The target is a YbjN domain-containing protein from Actinomyces graevenitzii.

Target sequence: MSAQPQVNQERVKTWLENAGLEYTVDSAGIISVNFAVCTVVIGLQHDNFIWVRAVWKANLTCTDAALLQTYVNELNAKRFMPQLGIYGRNTDTPVLRAAVAGIIMEGMSDAQLDEFMDLAIAATEGALRELSTEHPELMGESE

Starting nanobody, numbered sequentially along the chain: EVQLVESGGGVVQPGGSLRLSCVASRITYNLRIMAWYRQTPGNQRDWLATIYFLGYTYYADSVKGRFTVSRDNAKNTVYLQMNSLRPEDTALYYCRDEGTGYWGQGTLVTVSS

Predicted starting complex, target first:
Amino acid sequence: MSAQPQVNQERVKTWLENAGLEYTVDSAGIISVNFAVCTVVIGLQHDNFIWVRAVWKANLTCTDAALLQTYVNELNAKRFMPQLGIYGRNTDTPVLRAAVAGIIMEGMSDAQLDEFMDLAIAATEGALRELSTEHPELMGESE
Amino acid sequence: EVQLVESGGGVVQPGGSLRLSCVASRITYNLRIMAWYRQTPGNQRDWLATIYFLGYTYYADSVKGRFTVSRDNAKNTVYLQMNSLRPEDTALYYCRDEGTGYWGQGTLVTVSS
Repeated sequence: MSAQPQVNQERVKTWLENAGLEYTVDSAGIISVNFAVCTVVIGLQHDNFIWVRAVWKANLTCTDAALLQTYVNELNAKRFMPQLGIYGRNTDTPVLRAAVAGIIMEGMSDAQLDEFMDLAIAATEGALRELSTEHPELMGESE
Repeated sequence: EVQLVESGGGVVQPGGSLRLSCVASRITYNLRIMAWYRQTPGNQRDWLATIYFLGYTYYADSVKGRFTVSRDNAKNTVYLQMNSLRPEDTALYYCRDEGTGYWGQGTLVTVSS
């Protein structure tokens, strides 16, 4: 059984820096990258998984969230990725997220990490870009 | 500091084509996420297309099938091929580095008969 180099937070930060992506890291070690329509958050879980979640910047009410649920279900049924989800539907601030995860138990080569990171960001951020053009009424001024 | 310069704008008849270029300079890293936007007077900038480093692309419905974004990483250049142009495509076109939020200065496209 062979393994590739471990995927750790420093390798992810280095990837982001080499890609010219500005990021912040919170006290829990969660990395955030700001985009026009979403914030992409990246984390590692127990050296087993890396997850990438884009949090849509749309201003959703509970009514908006309820109306969007059918659309989210339809997209999830027809796409391999990303997984869309609506969270906090019964709160004042529901959010829609797009997510991709990767298995890192055996590590990743540099080429594998490049491909995973680029795909995960493209899939999550790209899906929310498309959604934003379909629902411009839900988007505030984002910069 | 990224510096982005768009070029290739001009006047073209309806149904015509143009290719816009966006050259990035003053970078020490690989640009991974680049996008094109356009703006008409009195309106917000509208997103048109995004290209990621490995060639994934996304398009706004208004340009899908007519516009193609591409890149040449060796030249730090992103292109927007615009075909089947319509008068409503008349706008100032911008490229943007999506990772940092830096904008170019824009290049004007006018589609008129």

All structures and binding outcomes here come from prediction, and none from measurement.

After Tyr58→Asp, how well does the nanobody bind?

Far less well, the prediction says. In the starting design, Tyr58 of CDR2 hydrogen-bonds to the backbone of target Ala122 and rests against Ala122, Gly126 and Glu130. With aspartate, no reliable binding position emerges. It is probably too short to cover that surface, and it brings negative charge toward Glu130.

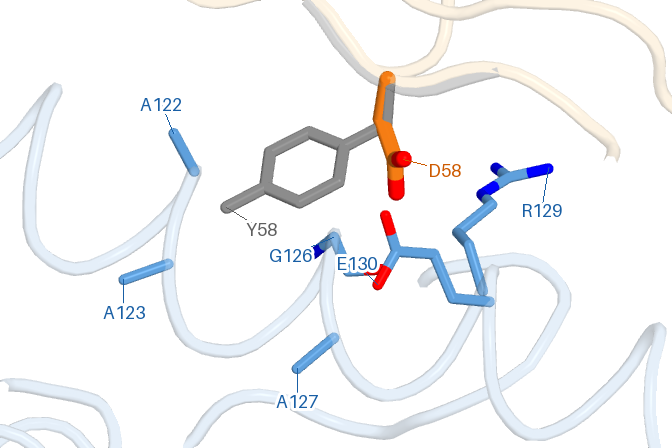
Tyr58→Asp is laid onto the earlier pose, with the old side chain gray, the new one orange, and target residues including Ala122, Gly126 and Glu130 blue. In every panel, a dashed line is a polar contact in that particular model; only those that persist from model to model count as bonds in the text.

In which direction does Arg32→Tyr push binding?

Steeply downward, as modelled. Arg32 in CDR1 lies against target Trp15 and Ala19 and forms a salt bridge with Asp114. The new design cannot be placed with confidence. A ring might supply packing, but it has no positive charge to offer the aspartate.

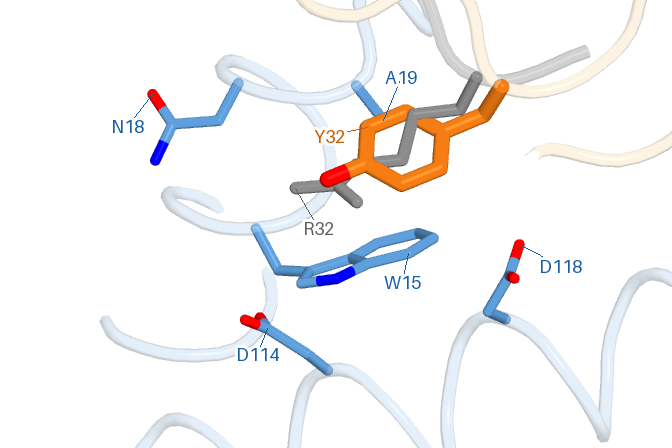
Arg32→Tyr is shown with target Trp15, Ala19, Asp114 and Asp118.

Does Arg32→Lys make the nanobody bind better?

No, predicted binding is far worse, and the pose is uncertain. Lysine keeps the charge, so charge alone seems insufficient. Arginine's longer reach and flat guanidinium group may be what let it meet target Asp114 while lying against Trp15.

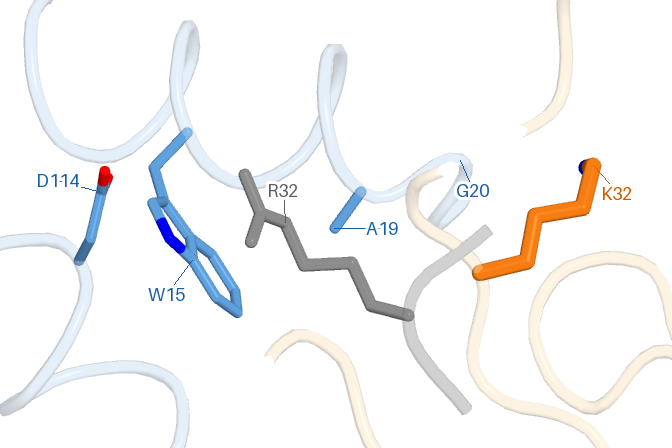
Arg32→Lys appears beside target Trp15, Ala19 and Asp114.

How well does the design with Thr100→Val bind?

It is expected to bind less well than the incumbent, still the starting design. Thr100 in CDR3 only grazes target Gly20. Valine swaps its hydroxyl for a methyl and leaves no dependable pose. So faint an original contact does not explain the loss.

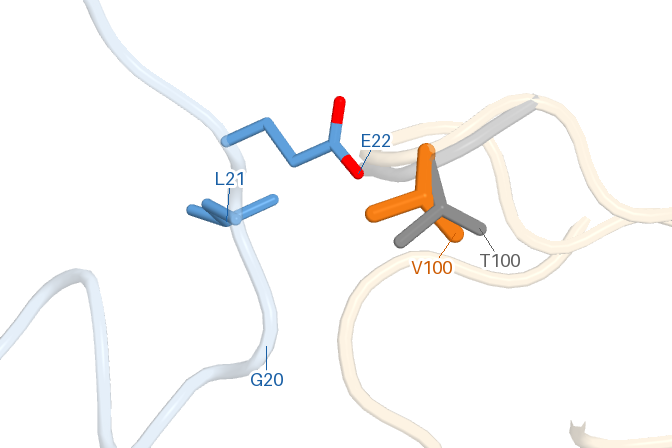
Thr100→Val is shown near target Gly20, Leu21 and Glu22.

Which way does Tyr56→Glu move binding?

Sharply down, by prediction. Tyr56 in CDR2 covers Leu119 and Ala122, a nonpolar patch on a target helix. The glutamate design finds no convincing fit, plausibly because a carboxylate is costly to bury there and target Glu115 and Asp118 are nearby.

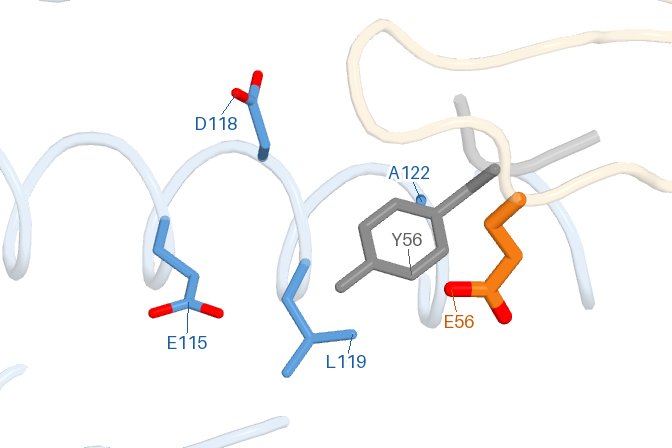
Tyr56→Glu is drawn with target Glu115, Asp118, Leu119 and Ala122.

Does Tyr56→Asn improve binding?

No, computed binding is worse, and the placement is again unreliable. Asparagine avoids the negative charge, which may explain the milder loss, but a small polar amide is probably a poor substitute for a ring over target Leu119 and Ala122.

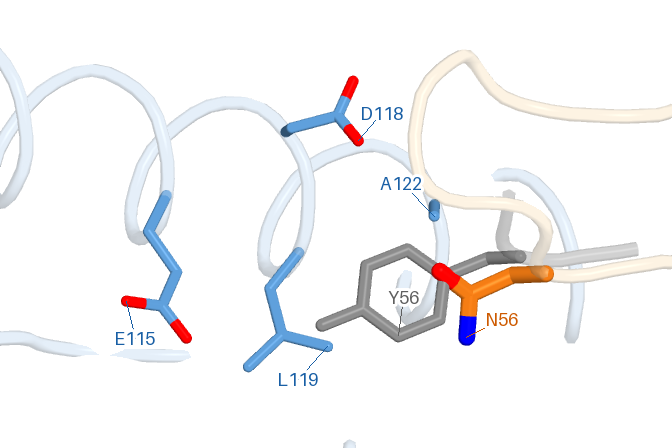
Tyr56→Asn is drawn with target Glu115, Asp118, Leu119 and Ala122.

After Tyr52→Lys, how well does the nanobody bind?

Much less well, according to the prediction. Tyr52 in CDR2 sits against target Ile121 and Ala122 and hydrogen-bonds to Glu125 and the backbone of Gly126. The lysine design has no trustworthy pose. Lysine could in principle pair with Glu125, but is unlikely to reproduce tyrosine's combination of a broad face and a rigidly held hydroxyl.

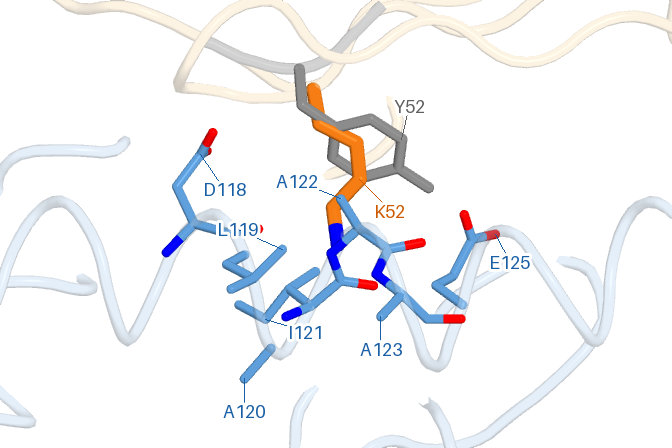
Tyr52→Lys is laid onto the earlier pose near target Ile121, Ala122 and Glu125.

In which direction does Arg32→His push binding?

Downward in the prediction, though less steeply than tyrosine or lysine here. Its pose also remains unresolved. Histidine is short and mostly neutral, so it probably cannot maintain arginine's salt bridge to target Asp114.

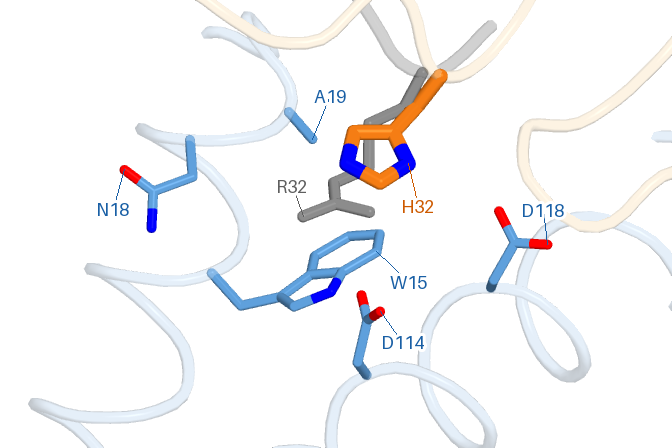
Arg32→His appears with target Trp15, Ala19, Asp114 and Asp118.

Does Leu54→Arg make the nanobody bind better?

Yes, predicted binding goes up, and this design becomes the incumbent. Leu54 in CDR2 touches target Glu115 and Asp118, with a hydrogen bond from its backbone to Asp118. Arginine gives up that bond but keeps the packing and forms salt bridges with Asp114 and Asp118, suggesting that this acidic patch prefers a positive partner. Elsewhere, binder Arg32 gains packing and a salt bridge with target Asp118, and framework Lys64 pairs with target Glu130.

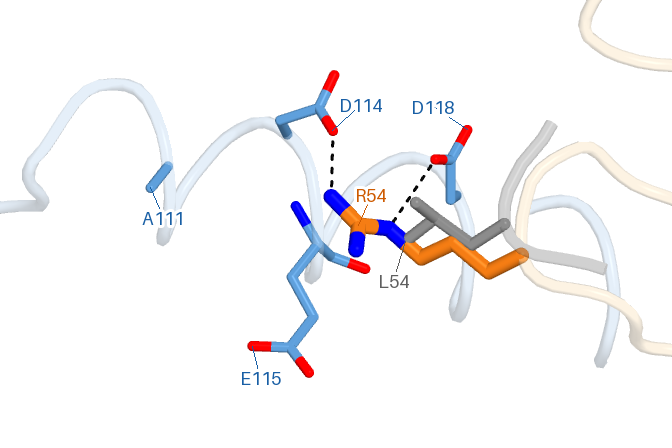
Leu54→Arg is shown with target Asp114, Glu115 and Asp118.

With Asn30→Ser added, how well does the nanobody bind?

Better than before, as modelled, so Ser30 joins Arg54 in the incumbent. Old and new residues at this CDR1 position make the same backbone-to-backbone hydrogen bond with target Asn18, leaving the gain unexplained by contacts.

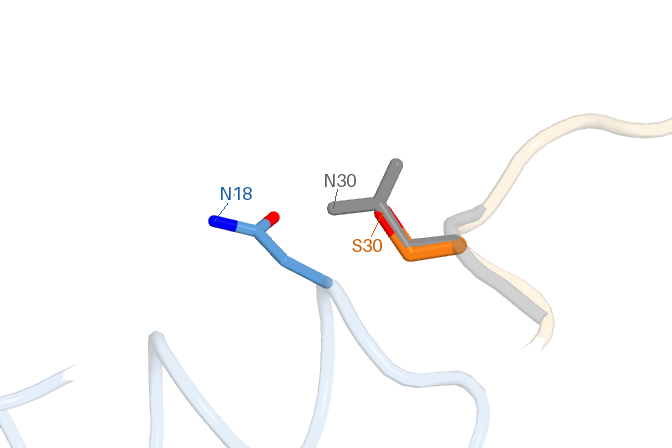
Asn30→Ser is shown beside target Asn18.

Where does Tyr29→Phe send binding?

Far downward, by prediction. Tyr29 in CDR1 leans on target Ala19 and Gly20, where a helix gives way to a loop. Phenylalanine lacks only the hydroxyl, yet the design cannot be reliably positioned. The hydroxyl seems to matter, though the contacts do not show why.

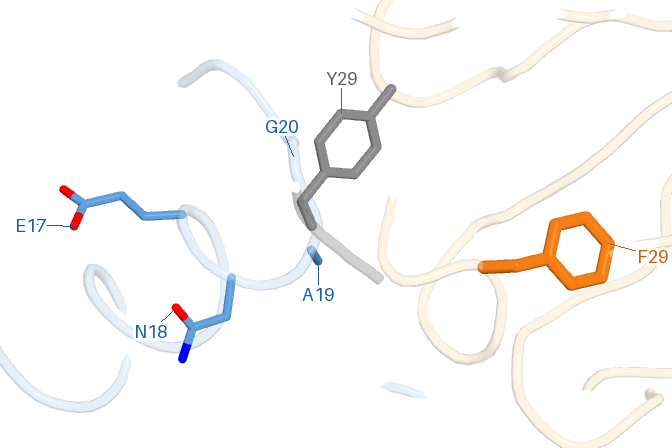
Tyr29→Phe is laid onto the earlier pose near target Asn18, Ala19 and Gly20.

Does Tyr58→Glu strengthen binding?

No, it is predicted to bind far worse, with no settled pose. Glutamate reaches farther than the aspartate tried earlier, but likely shares its problems: no ring to spread over target Ala122 and Gly126, and a negative charge near Glu130.

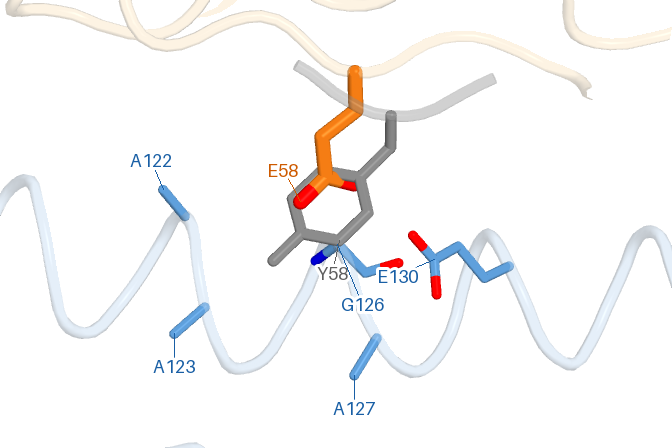
Tyr58→Glu appears with target Ala122, Gly126 and Glu130.

After Arg54→Ser, how well does the nanobody bind?

It is expected to bind far less well. Serine hydrogen-bonds to target Asp118 through both backbone and side chain, but the salt bridges from this position to Asp114 and Asp118 disappear. Binder Arg32 also stops packing against Asp118. Neutral hydrogen bonds apparently cannot make up for arginine's charge and reach.

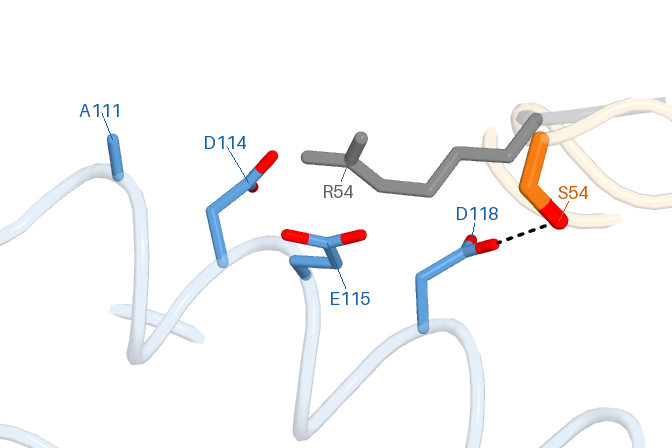
Arg54→Ser is drawn with target Asp114, Glu115 and Asp118.

In which direction does Ser30→Ile push binding?

Downward, as computed. The backbone hydrogen bond with target Asn18 survives, so the contacts again offer no explanation. Since serine outperforms both asparagine and isoleucine, a small side chain may simply suit this part of the binder's loop.

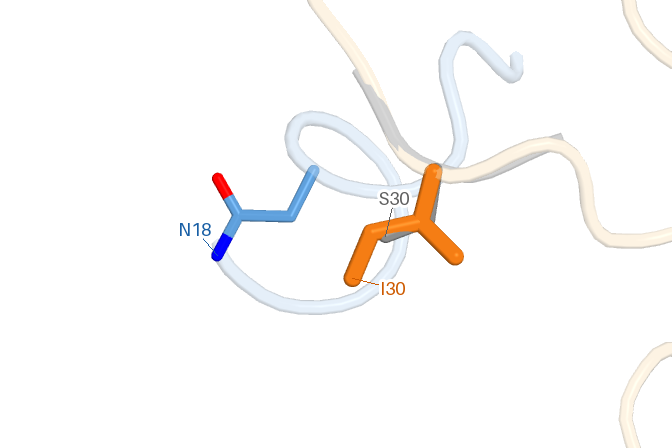
Ser30→Ile is shown beside target Asn18.

Does Thr100→Lys make the nanobody bind better?

Yes, modelled binding rises, and Lys100 enters the incumbent alongside Ser30 and Arg54. Where threonine only brushes target Gly20, lysine lies against it and forms a salt bridge with Glu22. Its length and charge, both missing in the earlier valine, probably let it use this target loop.

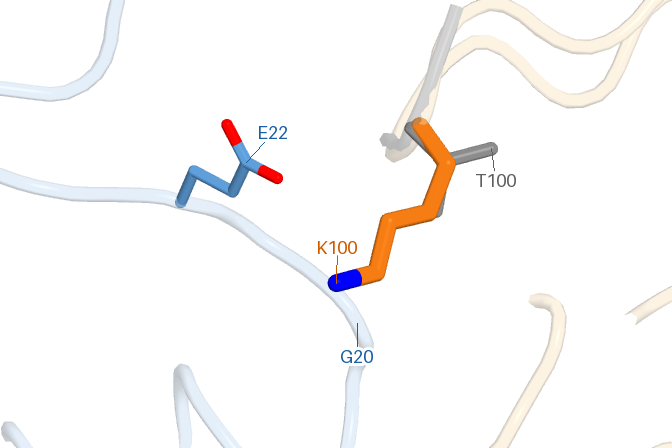
Thr100→Lys appears with target Gly20 and Glu22.

How well does this incumbent bind after Tyr29→Phe?

Far less well, the prediction says again. This time there is a pose to inspect, and Phe29 leaves target Ala19 and Gly20 without finding a lasting contact. Binder Ser30 loses its bond to target Asn18, and binder Arg32 loses its packing on Trp15 and salt bridge with Asp114. New contacts from binder Ile33 to target Leu21 and binder Tyr56 to target Asp118 seem not to compensate. Tyrosine may help keep CDR1 seated.

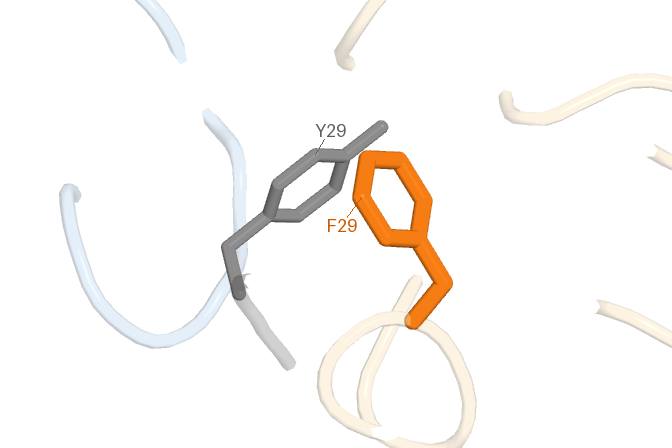
Tyr29→Phe is shown with the old binder laid onto the new pose and no target residue close enough to draw.

Which way does Phe53→Leu move binding?

Down, in the prediction. Phe53 in CDR2 scarcely meets target Asp118, whereas leucine nestles against Trp15, Ala19 and Asp118 and hydrogen-bonds to Asp118 through its backbone. Binder Arg32 gains a hydrogen bond to the backbone of target Asn18, the binder's Arg54 backbone bonds to Asp118, and binder Ile33 meets target Leu21. However, binder Tyr29 comes off Ala19 and Gly20, and Ser30 loses its bond to Asn18. The disturbance to CDR1 may outweigh those gains.

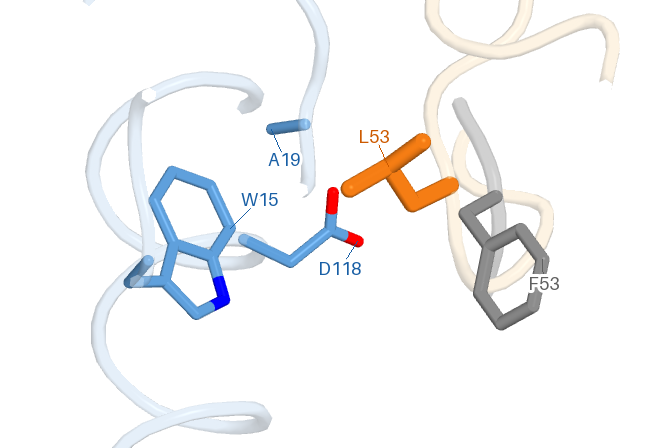
Phe53→Leu is drawn with target Trp15, Ala19 and Asp118.

Does Arg54→Leu improve binding?

No, restoring the original residue makes predicted binding far worse. Leucine still touches target Glu115 and Asp118 but cannot form arginine's salt bridges with Asp114 and Asp118, supporting the case for positive charge here. Binder Lys100 also loses its pairing with target Glu22, so the cost may extend across the interface.

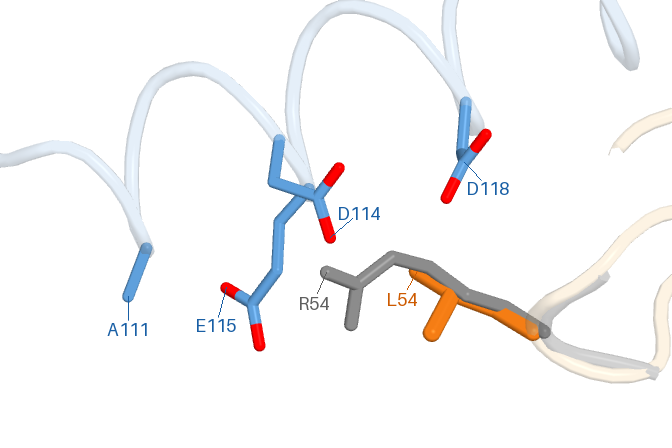
Arg54→Leu is shown with target Asp114, Glu115 and Asp118.

Which design comes out best overall?

The one carrying Asn30→Ser, Leu54→Arg and Thr100→Lys. It is predicted to bind far better than the start, with a confidently modelled interface.

Final sequence: EVQLVESGGGVVQPGGSLRLSCVASRITYSLRIMAWYRQTPGNQRDWLATIYFRGYTYYADSVKGRFTVSRDNAKNTVYLQMNSLRPEDTALYYCRDEGKGYWGQGTLVTVSS

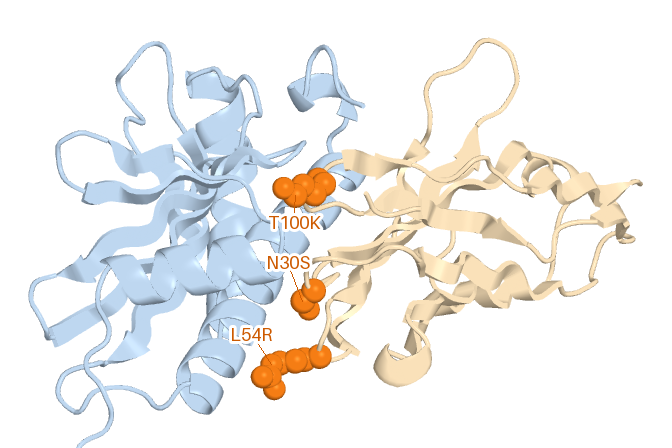
The final complex has the target in pale blue and the binder in pale orange, with side chains that differ from the start as orange spheres.

What does this target want from a binder?

The predictions favor long, positive side chains facing its acidic residues: binder Arg32 and Arg54 at target Asp114 and Asp118, and binder Lys100 at target Glu22. At position 32, even lysine is no substitute. They also favor tyrosines at binder positions 52, 56 and 58, covering the target helix around Ala122. In CDR1, they prefer Tyr29, hydroxyl included, against target Ala19 and Gly20, with a small serine at position 30.

They argue against trading those tyrosines for charged or small polar residues, particularly acids at 56 and 58, and against removing the charge at 32 or 54. They also disfavor extra local packing, as with binder Leu53, when it comes with the loss of the contacts made by Tyr29 and Ser30.